# Mutating a nanobody against a HigA family antidote protein

The target was an addiction module antidote protein of the HigA family, from Gammaproteobacteria.

Target sequence: MMIHEPLHPGVILKDVLIDGTGLSISEAADRLGITRTTLSRLLNQHAGISPEMALRLSRFLNTSIDMWINLQSQYDIWNVKQNATNINIIPLERNVV

Starting nanobody, numbered sequentially rather than by an antibody scheme: QVQLQESGGGLVQAGGSLRLSCAKSGRTSDTNIVGWFRQAPGKEREFVAAILWFSGYTNYADSVKGRFTILRDKGMNTAYLQMNSLEPEDTAVYYCAALNILGGGVSGYEFWGQGTQVTVSS

This is the structural model for those sequences.
């Protein structure tokens, strides 16, 4: 059961990368070595945090790569669970000799 | 290190209001998520509200939407929980919690206050 709406990776990233630093989207994108459009799609949740993006963010913000991957994965897992009612998989029977 | 101190709890009649405060001290510049939790006797601690520190983006438990408001004052390093239309079911110890997402703490809140008692009488 969800206690509250899960935090989207883009919302969290915008908070710490833009709102917390005062950087413009264009300046942050330049510092990350990506286009403004690429960053904007991420901040507006039209794209996820890829492993390459996680590396760039980890170097810029002094975090582990795993932190960004885990943040994205938590959202993806929540999202897939919202649509899982039509996925019916019978567990593997472990007693088969 | 970050220390959190709650205040503003007390006894209030049903339908009344209270405002809780959570003062952050220590190395506060890195904490970017602040939340309020509560625990009634014999129950699990439950989420109430959270705020992203820099943007002000908020999230609420369904049970408090429309009645409670989380706020922050960045200059005072303080978060607030404005609680209106209080009901006896809101009786609990209220905890402030904080997380530095950049410190790798995506799995849970890292810093906790000691709690403040809120009692709503009928």
């Amino acid at each position: 059961m969800m206690i509250h709406e899960p935090l989207h990776p883009g919302v969290i990233l915008k908070d710490v990368l833009i709102d917390g630093t005062g950087l413009s989207i264009s300046e942050a994108a330049d510092r990350l070595g990506i286009t403004r459009t690429t960053l904007s799609r991420l901040l507006n949740q039209h794209a996820g945090i890829s492993p390459e993006m996680a590396l760039r963010l980890s170097r810029f913000l002094n975090t582990s790569i795993d932190m960004w991957i885990n943040l994205q994965s938590q959202y993806d897992i929540w999202n897939v669970k919202q649509n899982a009612t039509n996925i019916n998989i019978i567990p593997l029977e472990r007693n088969v000799v | 290190q970050v220390q959190l101190q709650e205040s503003g709890g007390g006894l209030v009649q049903a339908g009344g209001s209270l405002r809780l405060s959570c003062a952050k001290s220590g190395r506060t510049s890195d904490t970017n998520i602040v939340g309020w939790f509560r625990q009634a006797p014999g129950k699990e601690r439950e989420f109430v509200a959270a705020i992203l520190w820099f943007s002000g983006y908020t999230n609420y438990a369904d049970s408090v939407k429309g009645r409670f408001t989380i706020l922050r004052d960045k200059g005072m390093n303080t978060a607030y929980l404005q609680m209106n239309s209080l009901e006896p079911e809101d009786t609990a110890v209220y905890y402030c919690a904080a997380l530095n997402i950049l410190g790798g703490g995506v799995s849970g809140y890292e810093f906790w206050g000691q709690g403040t008692q809120v009692t709503v009488s009928s």

All structures and binding effects described here were predicted by computation, not measured.

## G105D

All told, the G105D mutant was predicted to bind the target more strongly than the starting nanobody. The mutation added a negative charge to CDR3, but neither glycine nor aspartate made a stable contact with the target, so the contacts did not explain the gain. Replacing a flexible glycine may have restricted the loop. This mutant became the reference, the design against which the next one was judged.

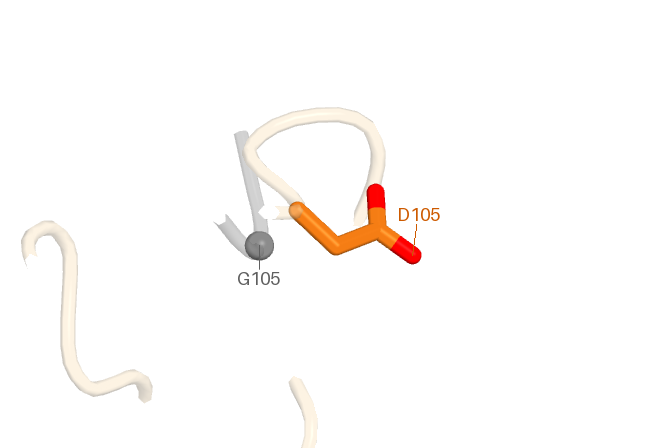
G105D, with the old residue in gray and the new in orange; target residues, blue in close-ups, were too distant to be drawn. Only one of the repeated predictions is pictured each time, with dashes for its possible hydrogen bonds; a bond that most other predictions lack is treated as absent in the text.

## I101L

I101L made predicted binding weaker. Either side chain at this CDR3 position rested against target I12, but the neighboring binder residue L102 lost its contact with target W68. Leucine branches farther from the backbone than isoleucine, which may have shifted the loop in this background. I101 was kept.

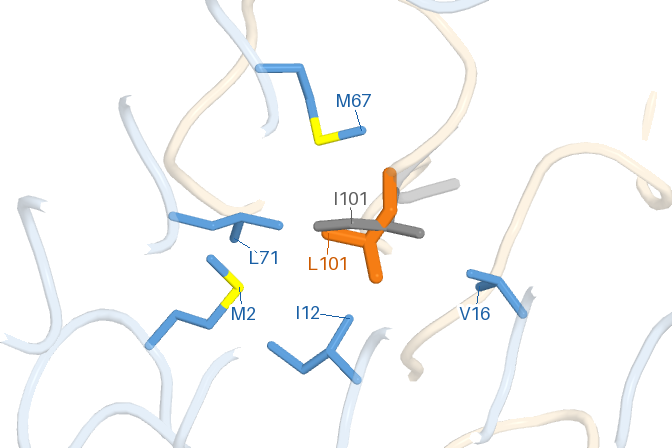
I101L with target M2, I12, V16, M67 and L71.

## V106T/S107P

V106T/S107P appeared to improve binding in the model. In CDR3, V106 had lain against target M67 and hydrogen-bonded through its backbone to target Q74, whereas T106 only grazed target M67 and N70. Binder S107 had hardly reached target M1 and M2, but P107 settled against target M67, N70 and L71. Binder I33 and L52 also gained contacts with target I12, as did binder L99 with target I3.

Proline's rigid, nonpolar ring plausibly suited the methionine and leucine on this helix, though neither mutation was tested alone. Both joined G105D in the reference.

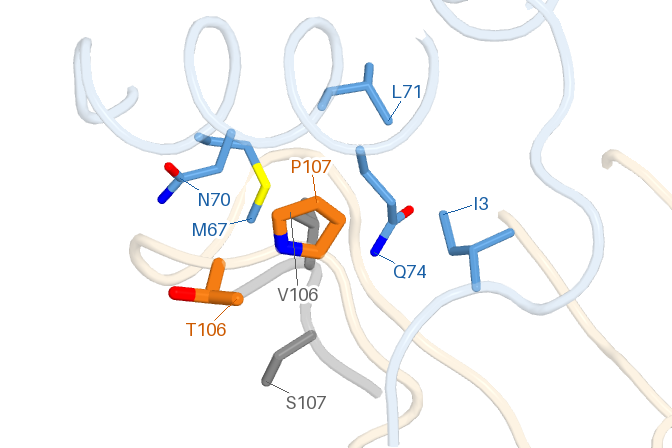
V106T/S107P with target I3, M67, N70, L71 and Q74.

## Y109F

Overall, the Y109F mutant was predicted to bind much like the reference. Removing the hydroxyl from this CDR3 residue preserved its contact with target I3, but its backbone hydrogen bond to target M1 disappeared, as did the contact between binder L99 and target I3. Those losses apparently cost little. With nothing gained, Y109 stayed.

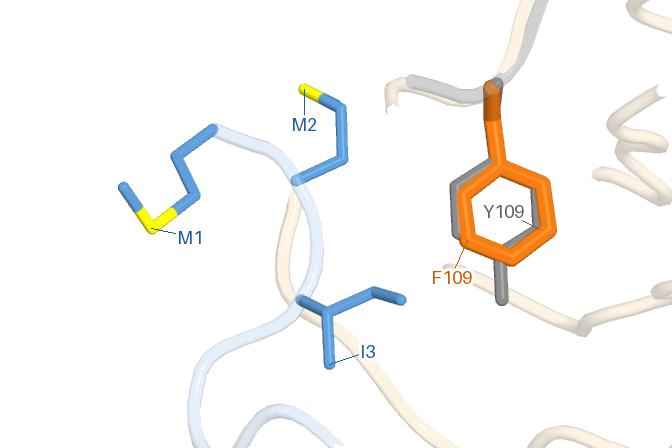
Y109F with target M1, M2 and I3.

## G108E

G108E made computed binding stronger. The CDR3 glycine had only brushed the target's first three residues, while glutamate lay against target M2. No salt bridge appeared, so the benefit may have come from the side chain's methylene groups meeting the methionine, or from a less flexible backbone. G108E was carried forward, making the reference G105D/V106T/S107P/G108E.

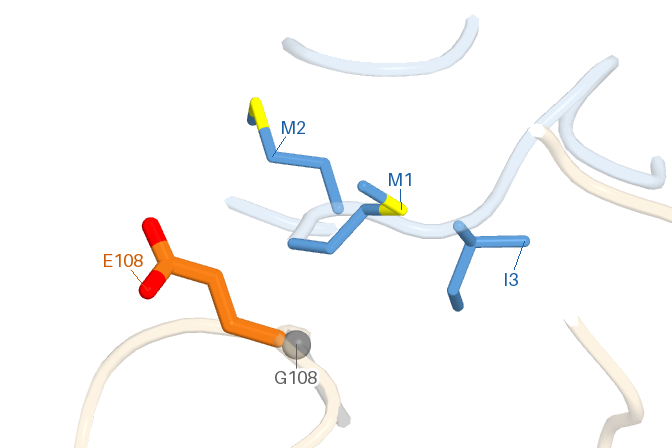
G108E with target M1, M2 and I3.

## S55N/Y109V

S55N/Y109V appeared to impair predicted binding severely. In CDR2, N55 kept serine's hydrogen bonds to target D15 and added one to target D19. In CDR3, V109 retained the backbone bond to target M1 but lost tyrosine's contacts with target M2 and I3. Target I3 also lost binder L99, although it gained binder F47.

Valine was probably too short to cover the target's nonpolar N-terminus as a ring could, but a cost from S55N could not be excluded. Neither mutation was kept.

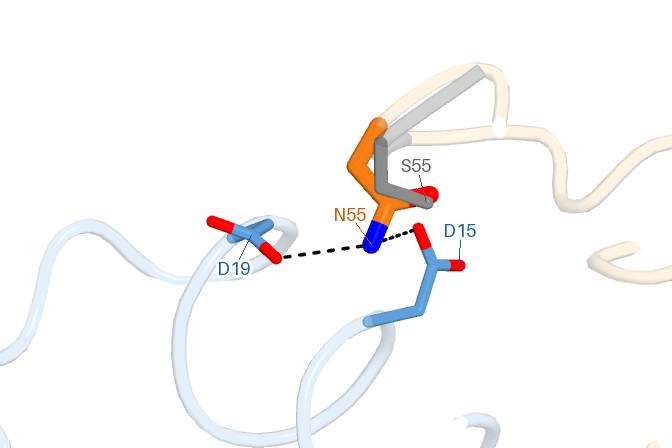
S55N from the double mutant, with target D15 and D19.

## L52N

The L52N mutant was predicted to bind far more weakly. This CDR2 leucine had nestled among target L7, V11, I12 and D15. The mutant could not be placed on the target with confidence, so its contacts were unknown. A polar amide likely made a poor partner for this mostly hydrophobic patch, and L52 was retained.

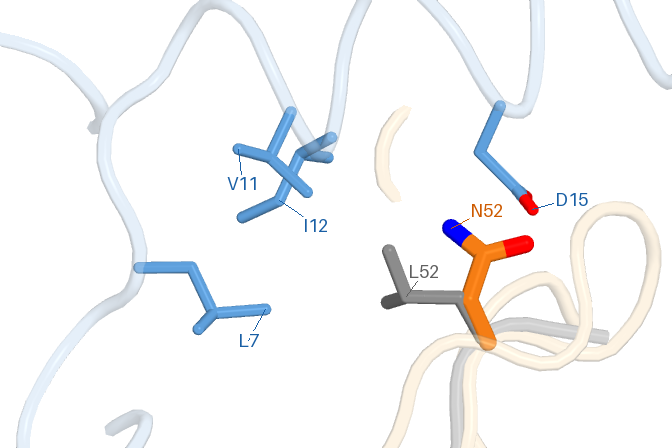
L52N laid onto the reference's pose, with target L7, V11, I12 and D15.

## F54N

F54N made no real difference to modelled binding. Asparagine at this CDR2 position kept the backbone hydrogen bond to target D15 and the contacts with target D15, D19 and G20, while forming further hydrogen bonds to that same D15. On this acidic stretch of helix, polar bonding may have offset the loss of the ring. The reference kept F54.

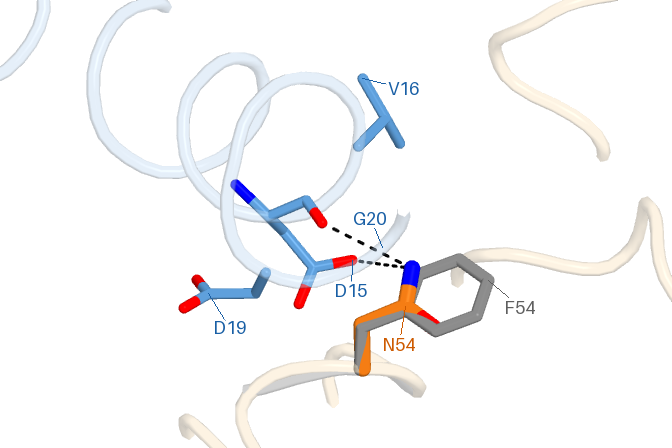
F54N with target D15, V16, D19 and G20.

## I101L/L102I

I101L/L102I appeared to have little effect on predicted binding. In the reference, binder I101 now touched target I12, V16, M67 and L71, of which leucine kept only M67. Binder L102 had sat against target V16, L61, T63 and W68, whereas isoleucine merely skimmed target L61, N62 and T63. Binder N32 and I33 also let go of target V16 and I12, respectively.

New hydrogen bonds, from binder T106 to target N70 and from the binder's P107 backbone to target Q74, may have compensated. The pair was not adopted.

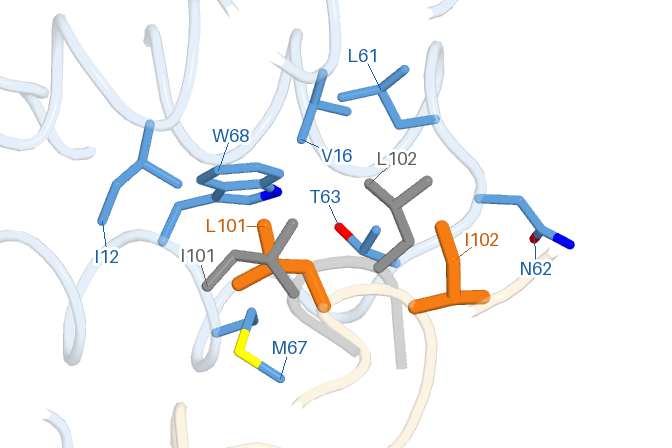
I101L/L102I with target I12, V16, L61, N62, T63, M67 and W68.

## L52F/G104H

All told, the L52F/G104H mutant was expected to bind much more weakly. Binder F52 still reached target L7, I12 and D15, but no longer V11. In CDR3, H104 lost glycine's backbone hydrogen bond to target S64 and made only glancing contact with target M67. Binder N32 and S55 gained interactions with target D15, but binder N32, I33 and N59 lost their respective holds on target V16, I12 and the E5 backbone.

The larger ring may have displaced CDR2, or histidine may have distorted CDR3. The two effects could not be separated, and both mutations were dropped.

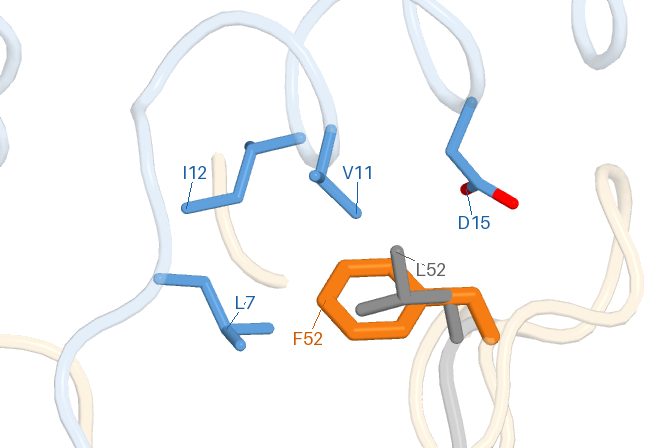
L52F from the double mutant, with target L7, V11, I12 and D15.

## Y109F in the E108 background

With E108 now present, Y109F again left predicted binding about the same. Tyrosine had bonded to the backbone of target M1 and touched target M2 and I3, while phenylalanine held no persistent contact. Binder L99 and E108 also parted from target I3 and M2, respectively. The contacts did not explain why this was tolerated, and the reference was unchanged.

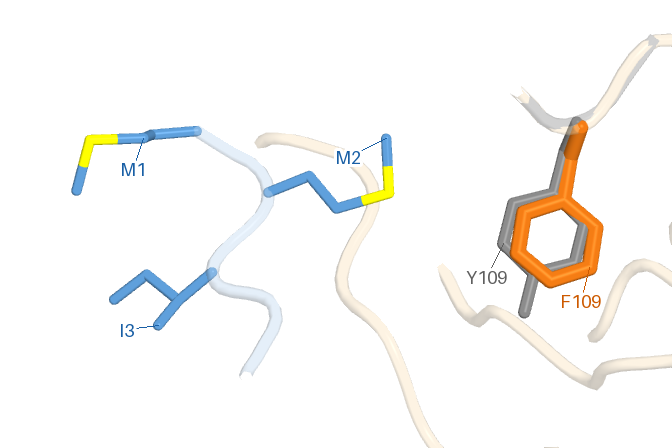
Y109F with target M1, M2 and I3.

## D105E

D105E appeared to have no appreciable effect on computed binding. Binder D105, which had lacked stable contacts when introduced, now lay against target D66 and hydrogen-bonded to target S64, with its backbone bonding to target M67 and N70. Glutamate lost the S64 bond but kept the rest, including the like charge beside target D66. That side-chain bond therefore seemed dispensable. D105 remained.

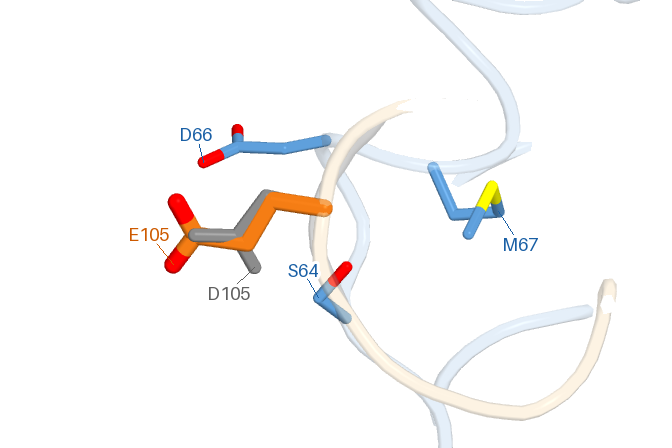
D105E with target S64, D66 and M67.

## G103L

On balance, the G103L mutant was modelled to bind no differently. Glycine and leucine at this CDR3 position both scarcely reached target M67, although binder T106 picked up a contact with target M2. The added hydrophobic bulk apparently found little to cover, and it was not kept.

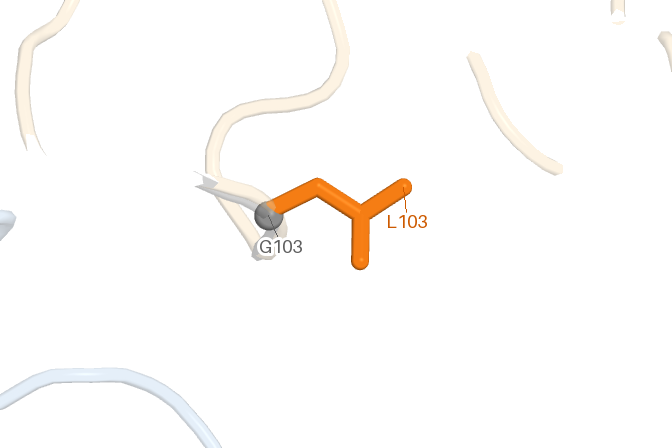
G103L, with no target residue near enough to be drawn.

## F54N/Y109F

F54N/Y109F made predicted binding neither stronger nor weaker. Binder N54 again added hydrogen bonds to target D15, while binder F109 lost tyrosine's grip on target M1, M2 and I3. Contacts from binder L52 to target I12 and binder L99 to target I3 also lapsed. Two individually neutral mutations thus stayed neutral together, and the reference stood.

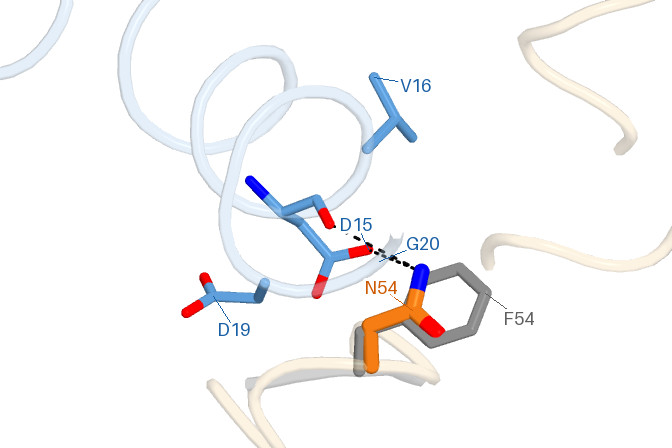
F54N from F54N/Y109F, with target D15, V16, D19 and G20.

## F54N/I101L

F54N/I101L appeared to leave modelled binding essentially unchanged. Binder N54 formed its extra bonds to target D15, and binder L101 kept only target I12 among isoleucine's partners. Binder N32 and L102 lost target V16, and binder Y109 lost target M2, while the binder's P107 backbone gained a hydrogen bond to target Q74.

I101L alone had been unfavorable in an earlier reference, so either F54N or the intervening CDR3 mutations may have cushioned it. The pair was set aside.

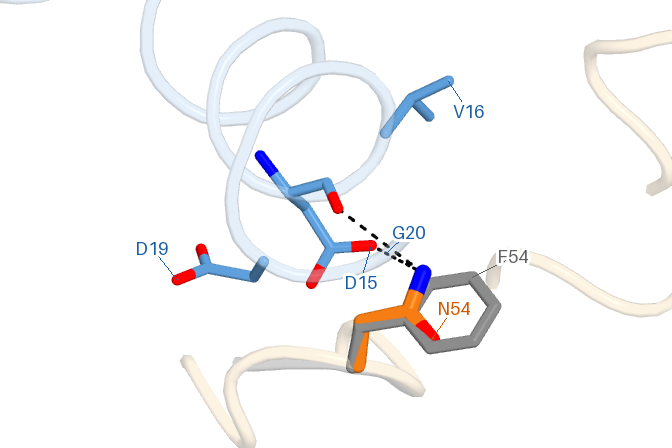
F54N from F54N/I101L, with target D15, V16, D19 and G20.

## D105R

Overall, the D105R mutant was predicted to bind about as well as the reference. Arginine replaced the like-charge pairing with a salt bridge to target D66, lost the bond to target S64, and preserved the backbone bonds to target M67 and N70. Since aspartate, glutamate and arginine fared alike, those shared backbone bonds probably mattered more than charge. D105 was kept.

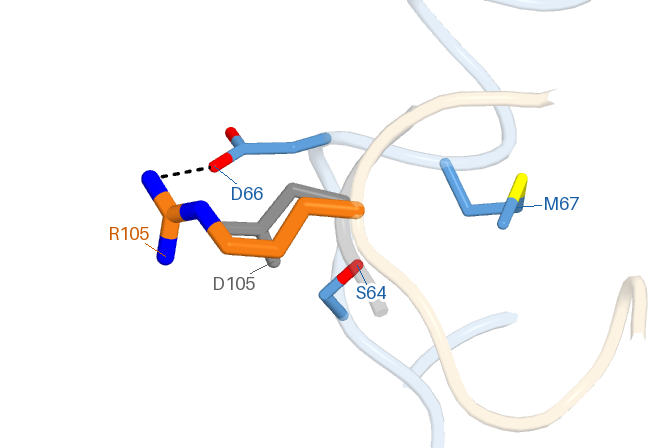
D105R with target S64, D66 and M67.

## G103A

G103A made no notable difference to computed binding. Like glycine and leucine, alanine only brushed target M67, suggesting that this side chain lay at the margin of the interface. It was not adopted.

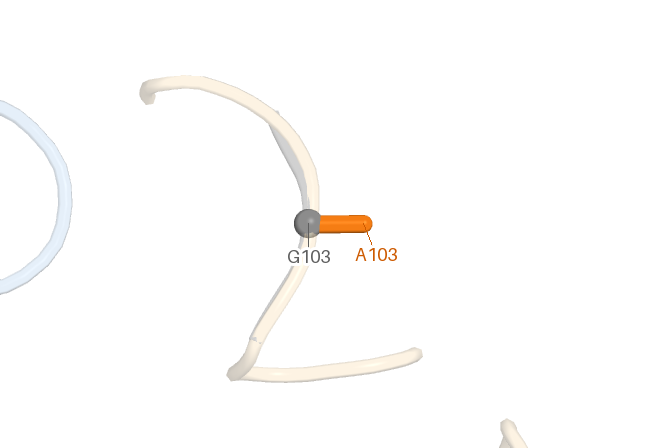
G103A, with no target residue close enough to be shown.

## The best design and what the target wanted

The best design was G105D/V106T/S107P/G108E, which had a confidently modelled interface and was predicted to bind far more strongly than the starting nanobody.

Final sequence: QVQLQESGGGLVQAGGSLRLSCAKSGRTSDTNIVGWFRQAPGKEREFVAAILWFSGYTNYADSVKGRFTILRDKGMNTAYLQMNSLEPEDTAVYYCAALNILGGDTPEYEFWGQGTQVTVSS

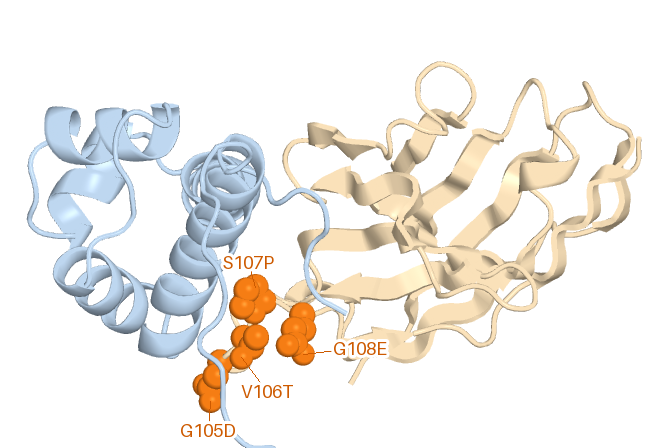
The final complex, with the target in pale blue, the binder in pale orange and the mutated side chains as orange spheres.

The predictions favored well-fitted nonpolar side chains over the target's hydrophobic surfaces. Binder L52 and Y57 covered target L7 and V11, while binder I101 and L102 spanned target I12, V16, L61, M67 and W68. Proline at binder 107, introduced together with T106, met target M67 and L71. At the target's N-terminus, the models favored glutamate over glycine at binder 108 and accepted either tyrosine or phenylalanine at 109.

Hydrogen bonds surrounded these patches, from binder 54 and 55 to target D15 and from the backbone of binder 104 and 105 to target S64, M67 and N70. There was room for variation: binder 54 accepted asparagine, 103 accepted alanine or leucine, and 105, where aspartate had beaten glycine, accepted either charge. Extra hydrogen bonds or a salt bridge did not by themselves improve predicted binding.

The clearest change to avoid was polar asparagine at binder 52. The predictions also strongly disfavored L52F/G104H and S55N/Y109V as pairs, and I101L never produced a gain. They favored keeping leucine at binder 52 and isoleucine at 101 and, more tentatively, serine at 55, glycine at 104 and an aromatic ring at 109.